# Fitting a helical minibinder to a DNA repair methyltransferase

A binder at this site had to cover hydrophobic side chains that lay among charged groups and exposed backbone. Burying the former is generally favorable, but shutting polar atoms away from water carries a cost unless they find new partners. The target was the methylated-DNA--[protein]-cysteine S-methyltransferase of Porphyromonas macacae, possibly a single domain of it.

Target sequence: METLEIVGTTVKGYGNRLLLKQAVEYSIVNTKSGPLLCMFSSVGLLYTGFSRYKNDICIEDCKYLHLVRNDARGIKLFQSYCSGKPLNETLHLIGTAFSIEVWRHLLRIPCGHLVSYKELAQKTGNPKAVRATAHAVARNPVSIIIPCHRVIYSNGEKGKYHWGSQLKKEMIENELCGKCAILLLSGGNNQL

Starting binder: MMTVKEYVEKMNKELDEFLEKYGDLLDEEEKEEIKEIREIEIMYTVLEFTVLDYIKKEDKNEQ

Here is the predicted structure of the unmutated complex.
């Protein structure tokens, strides 16, 4: 995996306004682990997640977002990812300066390698900030591409994962065997 | 199921309660950072669920 271009955006006063006037492109990518939602701003890749695990919010008439579906974009992204090819996407990371720095360091963890939360905190220059580092890891907005599943406890316990502890275990095991963290389903329906 | 407004109110109330209980252990920069983190978390959640709701509506219109 070559170095990804990253644009970090800190949020001061943006709140829920940040994306109101943007066209947000989205992709639904079928994987063996479930449908994967990708979202793109005008800057680049904003979000990836297995959103079928979230179900609690009813959206009241949000007509102010400009949404465009483009499954080919997400499919190409993850085909390139699993093949070790350049992704041709910029990461658009929205977060605190500290969180963005943590996510940048996560990107440097190679496939098949594991890092502890303590080691990661040391790499960010804040060895005492282990809890804050773990908090930022848990809030990774670009799952898989930013490989938070590769972070474990110093005692070897894998810990929690936003998309489920079993999935984290499977992703780690796949990568230790030289496989991609996920398996794309060819020619399937792109549904959530 | 809660509305976006109810979700935002719930998350901000949780933050207010946290700061009321533990805020004396934090300096002003730490408090501001925690507030910023909550705002970003809310932004991503609202965005994600807006897109999911849009997808549901598009699927119904095509059926």
């Amino acid at each position: 995996m070559e170095t990804l271009e990253i644009v970090g955006t800190t949020v001061k006063g943006y709140g829920n306004r940040l994306l109101l006037k943007q066209a947000v492109e989205y992709s639904i990518v079928n994987t063996k682990s479930g449908p994967l939602l990708c979202m793109f701003s005008s800057v680049g890749l904003l979000y990836t997640g297995f959103s079928r695990y979230k179900n609690d919010i009813c959206i009241e008439d949000c007509k102010y977002l400009h949404l465009v579906r483009n499954d080919a974009r997400g499919i190409k992204l993850f085909q390139s990812y699993c093949s070790g090819k350049p992704l041709n996407e910029t990461l658009h990371l929205i977060g605190t300066a500290f969180s963005i720095e943590v996510w940048r360091h996560l990107l440097r963890i190679p496939c098949g390698h594991l890092v502890s939360y303590k080691e990661l905190a040391q790499k960010t220059g804040n060895p005492k900030a282990v809890r804050a580092t773990a908090h930022a890891v848990a809030r990774n907005p670009v799952s898989i591409i930013i490989p938070c599943h590769r972070v474990i406890y110093s005692n070897g316990e894998k810990g929690k994962y936003h998309w489920g502890s079993q999935l984290k275990k499977e992703m780690i095991e796949n990568e230790l065997c030289g496989k991609c963290a996920i398996l794309l389903l060819s020619g399937g329906n792109n549904q959530l | 199921m809660m509305t976006v407004k109810e979700y935002v109110e719930k998350m901000n109330k949780e933050l207010d309660e946290f700061l009321e209980k533990y805020g004396d252990l934090l300096d002003e920069e730490e408090k501001e950072e925690i507030k910023e983190i909550r705002e970003i978390e809310i932004m991503y959640t609202v965005l994600e669920f807006t897109v999911l709701d849009y997808i549901k509506k598009e699927d119904k219109n095509e059926q």

The 63-residue binder made most of its contacts through its second helix. Each step altered the best design so far, called the baseline, and was compared with it. Every structure and outcome described here was computed rather than measured.

## Step 1: Tyr54 to Val

Changing binder Tyr54 to Val gave a predicted loss. The tyrosine, late in the second helix, had rested against the target's strand residues Tyr26 and Leu67, and valine hardly reached either. A short, branched side chain probably could not replace the ring's broad surface. Binder Tyr44 also lost its hydrogen bond to the backbone of target Ile94. The baseline stood.

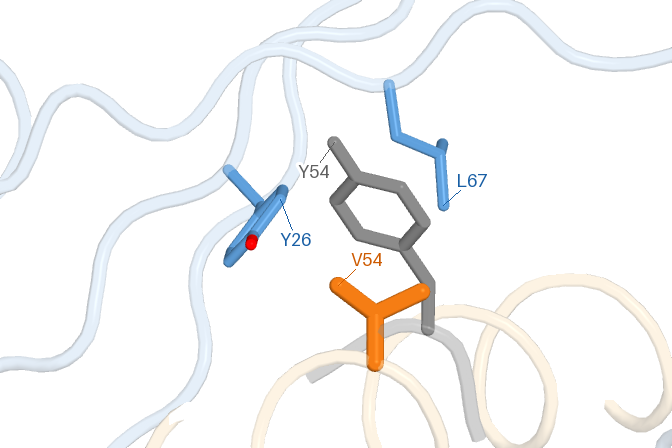
Binder Tyr54 to Val beside target Tyr26 and Leu67, with the old side chain in gray, the new one in orange and target residues in blue. Here and below, any dashes link polar atoms that lie close in one sampled model; only those that persist from model to model count as bonds in the text.

## Step 2: Thr50 to Trp

With Trp in place of binder Thr50, predicted affinity was higher. Threonine had met target Cys62 and Leu65 from the second helix, and tryptophan kept both while reaching Leu20. The large indole plausibly covered more of this nonpolar patch.

Farther along the helix, binder Glu30 gained a hydrogen bond to the backbone of target Arg131, while binder Glu33 and Ile37 met target Ala132 and Phe98, respectively. Trp50 was carried forward.

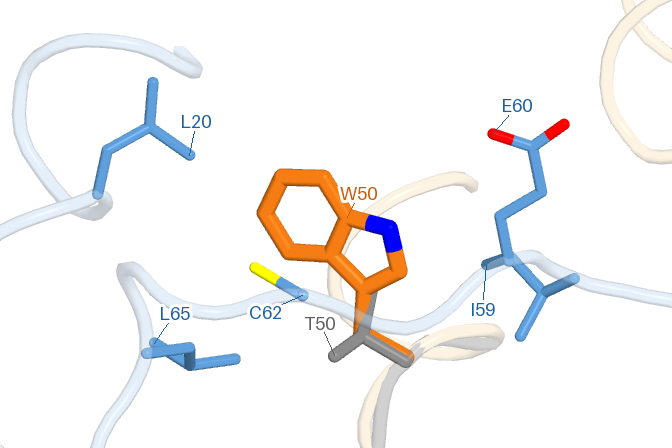
Binder Thr50 to Trp, with target Leu20, Ile59, Glu60, Cys62 and Leu65.

## Step 3: Glu30 to Asp

Shortening binder Glu30 to Asp made the design rank worse. From early in the second helix, glutamate had lain against target Ala129 and Ala132 and hydrogen-bonded to the backbone of Arg131 and Ala132. Aspartate only grazed this region. It had the same charge but one less methylene, which suggested that reach mattered. Glu30 stayed.

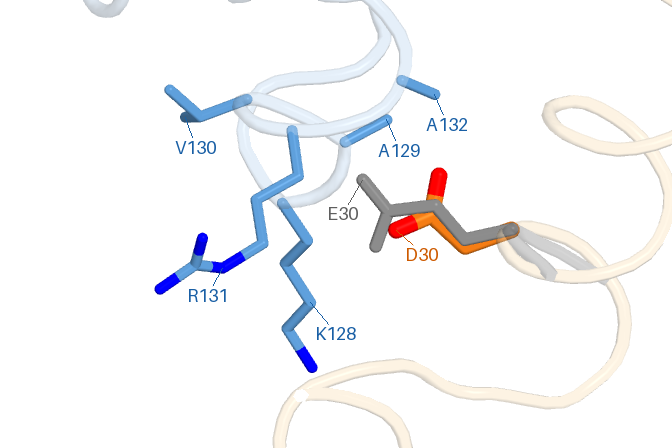
Binder Glu30 to Asp near the target stretch from Lys128 to Ala132.

## Step 4: Tyr44 to Phe

Replacing binder Tyr44 with Phe produced a large predicted loss. This mid-helix tyrosine had contacted target Leu46 and Pro141 and hydrogen-bonded to the backbone of Ile94. Phenylalanine kept the nonpolar contacts and added target Tyr47, but had no hydroxyl to make the bond.

Binder Glu30 also lost its bonds to the target backbone, and new contacts elsewhere did not compensate. The hydroxyl may therefore have both satisfied a backbone group and held the helix in position. The change was discarded.

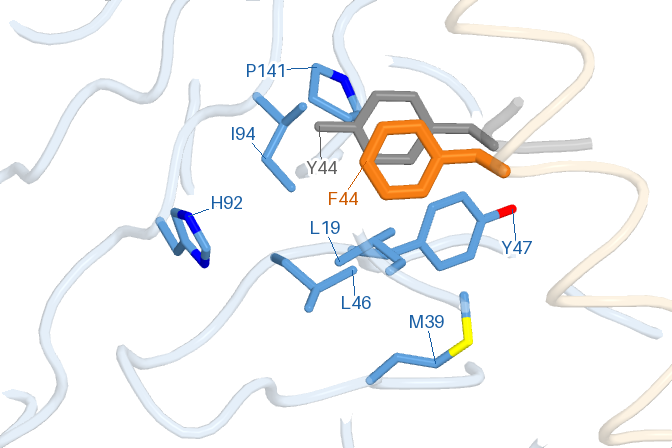
Binder Tyr44 to Phe among target residues including Leu46, Tyr47, Ile94 and Pro141.

## Step 5: Glu39 to Tyr

The design ranked far worse when binder Glu39 became Tyr. Glutamate, on the second helix, had only brushed the target's loop residue Gly13, whereas tyrosine settled against it. That added contact did not explain so large a loss, although a bulky ring may have been awkward so close to the loop's backbone. Glu39 was retained.

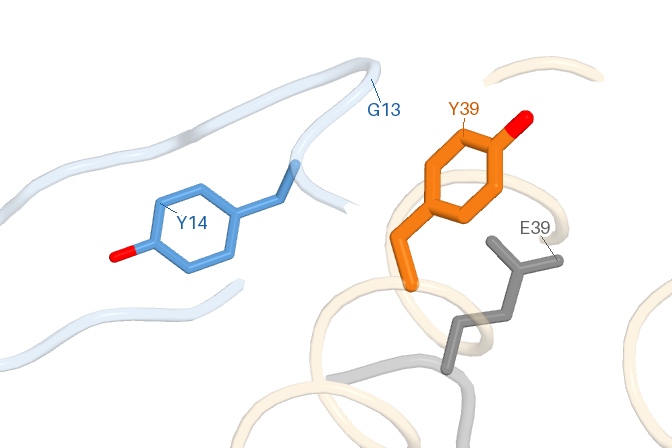
Binder Glu39 to Tyr next to target Gly13 and Tyr14.

## Step 6: Glu41 to Ser

Changing binder Glu41 to Ser brought a predicted gain. Glutamate had formed a salt bridge from the second helix to the target's helical Arg139, and serine kept contact without the charge pairing. Meanwhile, binder Arg38 gained a hydrogen bond to target His135 and binder Ile34 met target Arg131, though binder Met43 left target Ile94.

A salt bridge can return little once the cost of stripping water from its charges is paid, and the smaller serine may have let its neighbors sit closer. Ser41 joined the baseline.

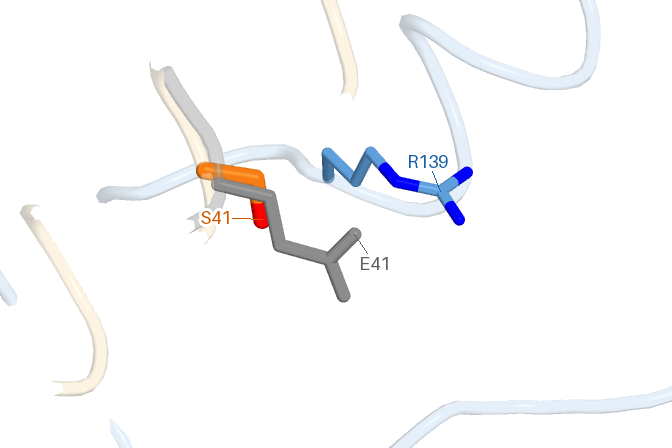
Binder Glu41 to Ser opposite target Arg139.

## Step 7: Phe18 to Met

Putting Met in place of binder Phe18 left predicted affinity about the same. The ring had leaned from the first helix onto target His135, which methionine scarcely touched. Binder Arg38 lost its bond to that histidine, while binder Leu52 and Lys56 picked up target Arg52 and Tyr53. These shifts may have canceled out, and Phe18 remained.

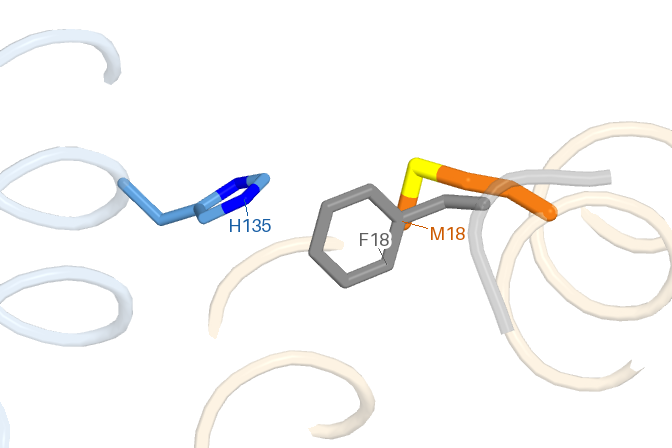
Binder Phe18 to Met beside target His135.

## Step 8: Asp59 to Met

The change from binder Asp59 to Met was essentially neutral in the ranking. Aspartate, near the end of the second helix, had no consistent partner, and methionine made only a glancing approach to target Gln191. Binder Val4 lost touch with target Ile59. With so little to bury against, a hydrophobic side chain apparently offered nothing, and it was not kept.

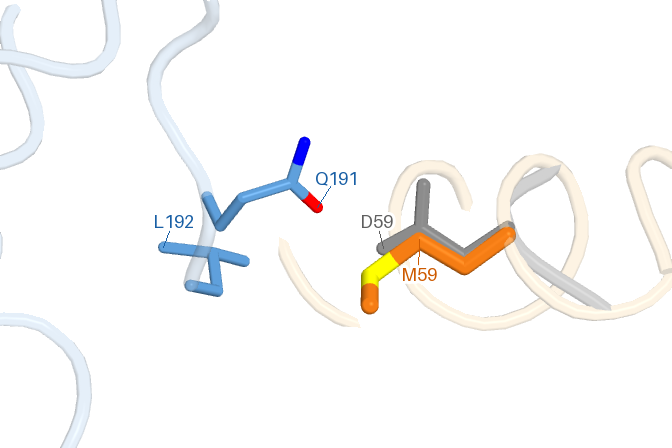
Binder Asp59 to Met near target Gln191 and Leu192.

## Step 9: Glu33 to Asp and Tyr44 to Ala

Changing binder Glu33 to Asp together with Tyr44 to Ala caused a large predicted loss. Glu33 had hydrogen-bonded to target Thr96 and touched Phe98 and Ala132. Tyr44 had nestled among target Leu19, Leu46, Ile94 and Pro141, bonding to the Ile94 backbone.

The variant could not be placed reliably on the target, so its contacts were unknown. Losing both ring and hydroxyl was a plausible cause given step 4, but the shorter acid could also have contributed. Neither change was kept.

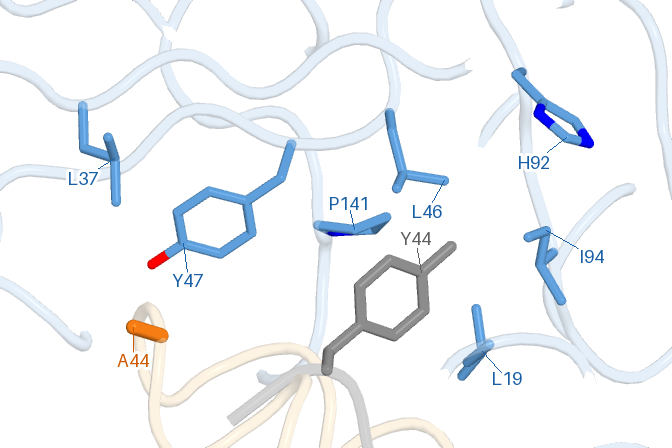
Binder Tyr44 to Ala, overlaid on the earlier design's pose, with target residues including Leu19, Leu46, Ile94 and Pro141.

## Step 10: Phe18 to Tyr and Phe49 to Arg

Binder Phe18 to Tyr, combined with Phe49 to Arg, ranked better. On the first helix, Tyr18 preserved the contact with target His135. On the second, Phe49 had touched the target's loop residues Ile57 and Ile59, and arginine held only Ile59. Binder Trp50 and Lys56 gained target Asp61 and Tyr53, respectively, while binder Asp53 drew away from target Ile59.

Arginine's long stem and charged tip may have suited a loop that mixed hydrophobic and acidic residues. Neither change was tried alone, so the credit could not be divided. Both entered the baseline.

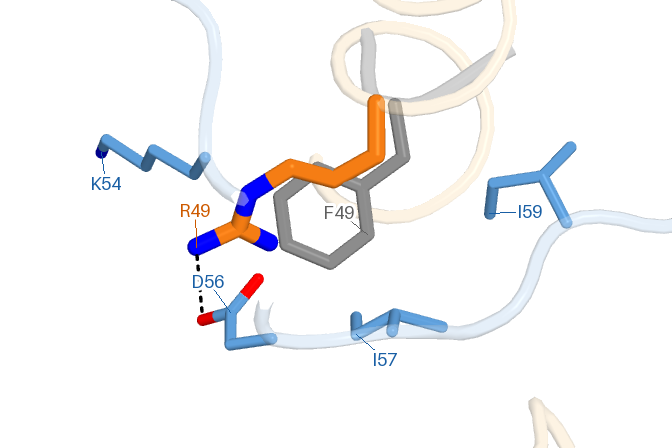
Binder Phe49 to Arg with target Lys54, Asp56, Ile57 and Ile59.

## Step 11: Ile40 to Val

Trimming binder Ile40 to Val made no clear difference to predicted affinity. Isoleucine had reached from the second helix to target Val11, Gly95 and Thr96. Valine gave up Thr96 but met Lys12, and its backbone hydrogen-bonded to that of target Gly13. The position seemed to accept either branched side chain, and Ile40 stayed.

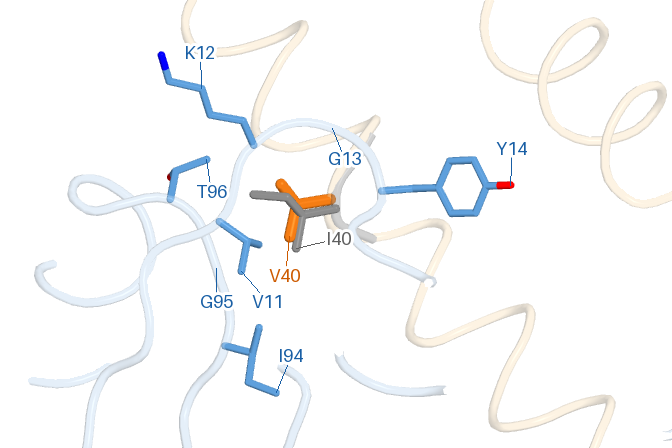
Binder Ile40 to Val between the target stretches Val11 to Tyr14 and Ile94 to Thr96.

## Step 12: Glu33 to Met

The design ranked level with the baseline when binder Glu33 became Met. Methionine lost the hydrogen bond to target Thr96, kept Phe98 and Ala132, and added Ala129. Extra nonpolar contact may have offset the missing bond, so an acid did not appear essential on this turn of the second helix. The baseline kept Glu33.

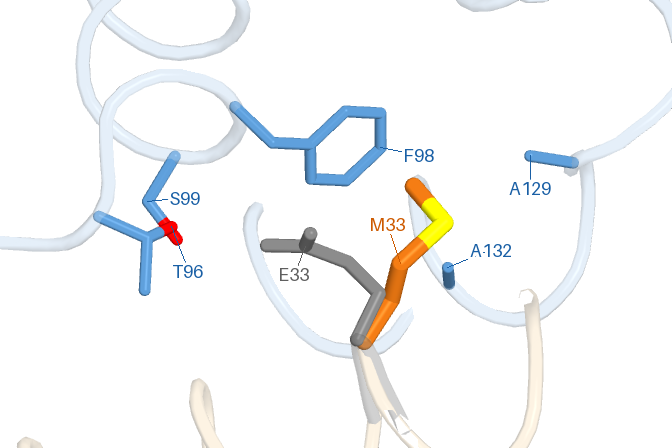
Binder Glu33 to Met with target Thr96, Phe98, Ser99, Ala129 and Ala132.

## Step 13: Met43 to Ala

Reducing binder Met43 to Ala yielded neither a predicted gain nor a loss. Methionine had touched the target's helical Asn16, and alanine met both Asn16 and Leu19. Binder Leu47 gained target Ala23, while binder Trp50 lost target Asp61 and Leu65. The second helix may have settled slightly differently, trading some contacts for others. Met43 was left in place.

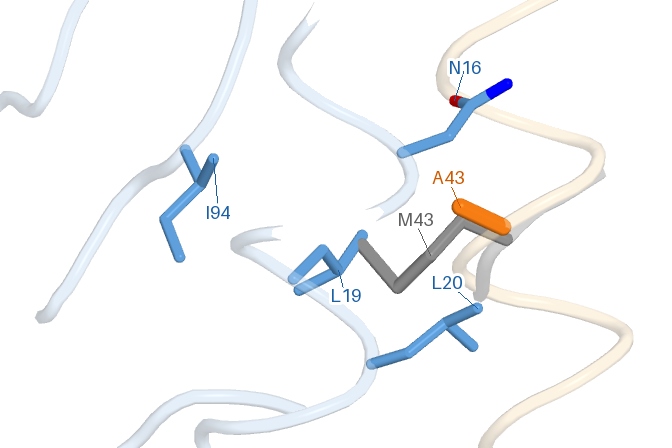
Binder Met43 to Ala with target Asn16, Leu19, Leu20 and Ile94.

## Step 14: Ile37 to Tyr

Predicted affinity was lower after binder Ile37 was changed to Tyr. Isoleucine had fitted between target Phe98, Ala132, His135 and Ala136. Tyrosine left all of these for Thr96 and Arg139, hydrogen-bonding to the latter. Binder Tyr18 and Leu26 also lost target His135 and Arg131, respectively.

The ring was probably too large for this hollow between target helices, and the new bond did not make up for the lost fit. Ile37 remained.

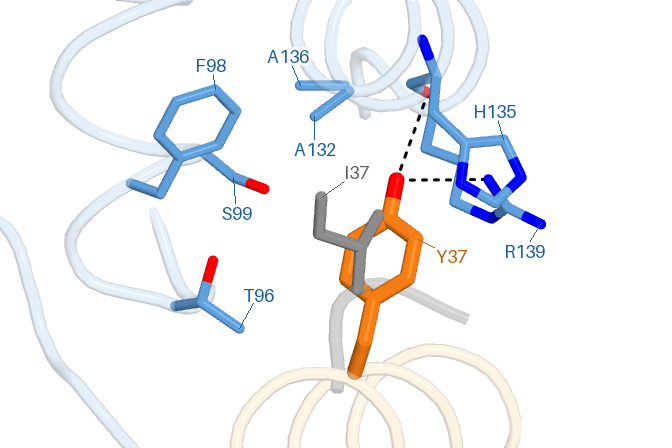
Binder Ile37 to Tyr with target residues including Thr96, Phe98, Ala132, His135, Ala136 and Arg139.

## Step 15: Ile55 to Tyr

Enlarging binder Ile55 to Tyr led to a predicted loss. Late in the second helix, isoleucine had contacted target Tyr26, Ile28 and Leu192. Tyrosine retained them all and added Arg69, so the contacts offered no clear explanation. Touching more of the target was not in itself an improvement, and the change was dropped.

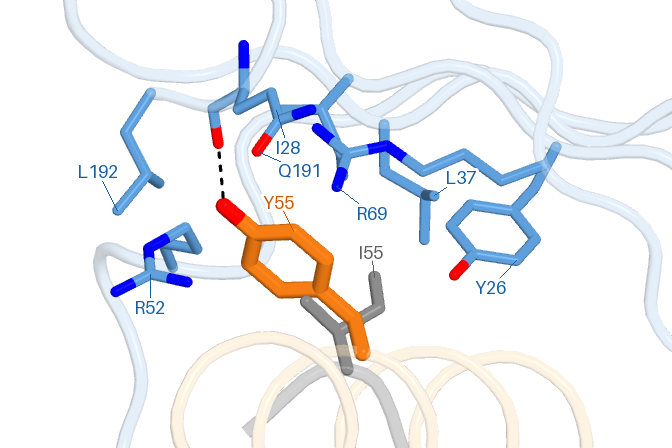
Binder Ile55 to Tyr with target residues including Tyr26, Ile28, Arg69 and Leu192.

## Step 16: Glu48 to His

Exchanging binder Glu48 for His left the ranking essentially unchanged. Glutamate had hydrogen-bonded from the second helix to target Tyr47. Histidine did so too, while also bonding to the backbone of target Phe50 and touching Leu37 and Trp163. Losses elsewhere, including binder Ile40's contact with target Thr96, may have balanced these additions. The shared bond to Tyr47 perhaps mattered more than charge. Glu48 stayed.

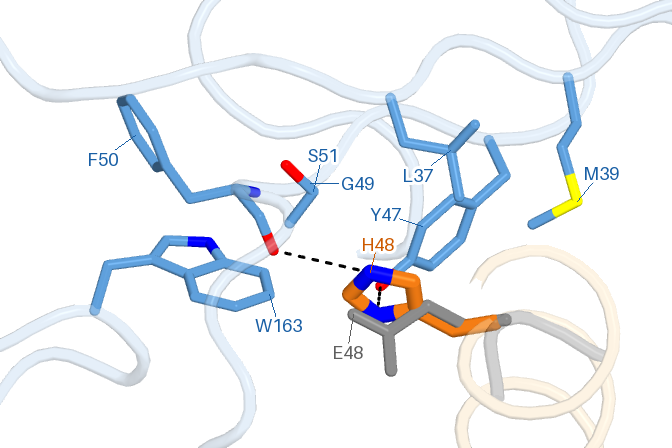
Binder Glu48 to His with target residues including Leu37, Tyr47, Phe50 and Trp163.

## Step 17: Tyr44 to Leu

With binder Tyr44 changed to Leu, predicted affinity was far lower. Tyrosine had contacted target Leu46, Ile94 and Pro141 and bonded to the Ile94 backbone, whereas leucine managed only a faint contact with Pro141. The bond between binder Arg38 and target His135 also disappeared. As with phenylalanine, a purely hydrophobic side chain seemed unable to serve this partly polar pocket. Tyr44 was retained.

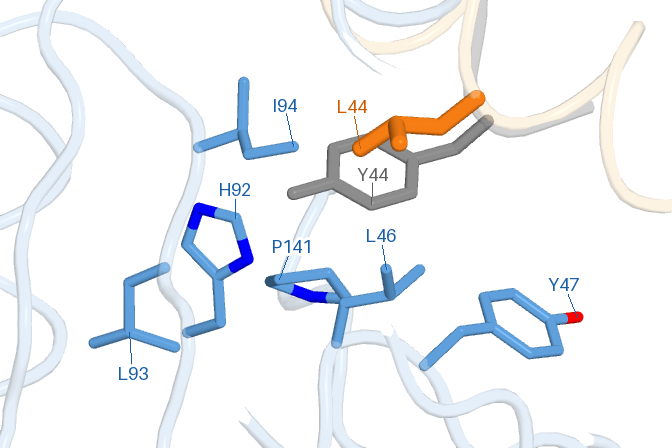
Binder Tyr44 to Leu with target residues including Leu46, Ile94 and Pro141.

## Step 18: Asp53 to Ser

Changing binder Asp53 to Ser gave a predicted gain. Aspartate had only skimmed target Tyr53 and Ile59 from the second helix, and serine stayed in marginal contact with Tyr53. Elsewhere, binder Leu47 lost target Leu65. The contacts did not account for the gain, though removing a negative charge near a loop bearing target Asp56 and Asp61 may have helped. Ser53 was carried forward.

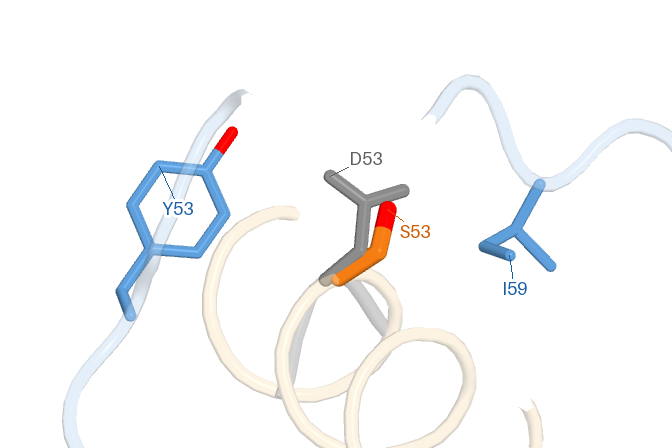
Binder Asp53 to Ser near target Tyr53 and Ile59.

## The resulting design

The best design came from step 18 and carried Phe18 to Tyr, Glu41 to Ser, Phe49 to Arg, Thr50 to Trp and Asp53 to Ser. It ranked far better than the start, and its interface was predicted with confidence. In that model, binder Arg49 formed a salt bridge with target Asp56, although it also lay near the like-charged Lys54.

Final binder: MMTVKEYVEKMNKELDEYLEKYGDLLDEEEKEEIKEIREISIMYTVLERWVLSYIKKEDKNEQ

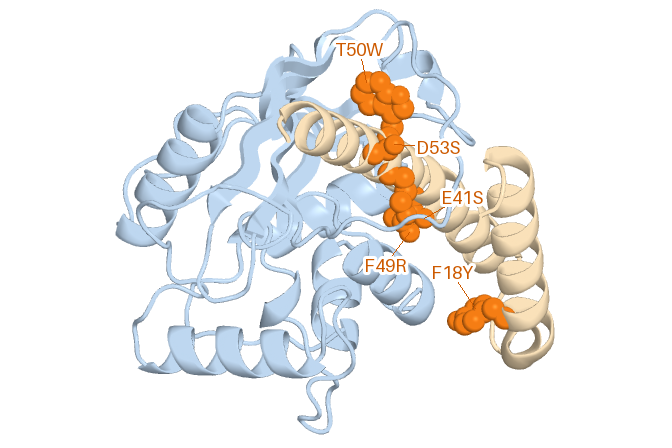
The whole final complex, with the target in pale blue, the binder in pale orange and side chains that differ from the start as orange spheres.

## What this target wants from a binder

The predictions favored a long helix anchored by polar side chains that reached the target's backbone. Binder position 44 was best served by tyrosine, with its ring against target Pro141 and its hydroxyl apparently bonding to Ile94. Position 30 called for the length of glutamate to reach the backbone of target Arg131 and Ala132.

Hydrophobic size had to match each patch. The models preferred Trp50 against target Cys62 and Leu65, Tyr54 against target Tyr26 and Leu67, and the more compact isoleucine at binder positions 37 and 55. Serine was favored over an acid at 41 and 53, and Tyr18 and Arg49 were favored as a pair. Binder positions 33, 40, 43, 48 and 59 tolerated the single changes tried.

The changes predicted to be worth avoiding were removing the Tyr44 hydroxyl, shortening Glu30 or Tyr54, and introducing tyrosine at binder positions 37, 39 or 55, even where it added a contact.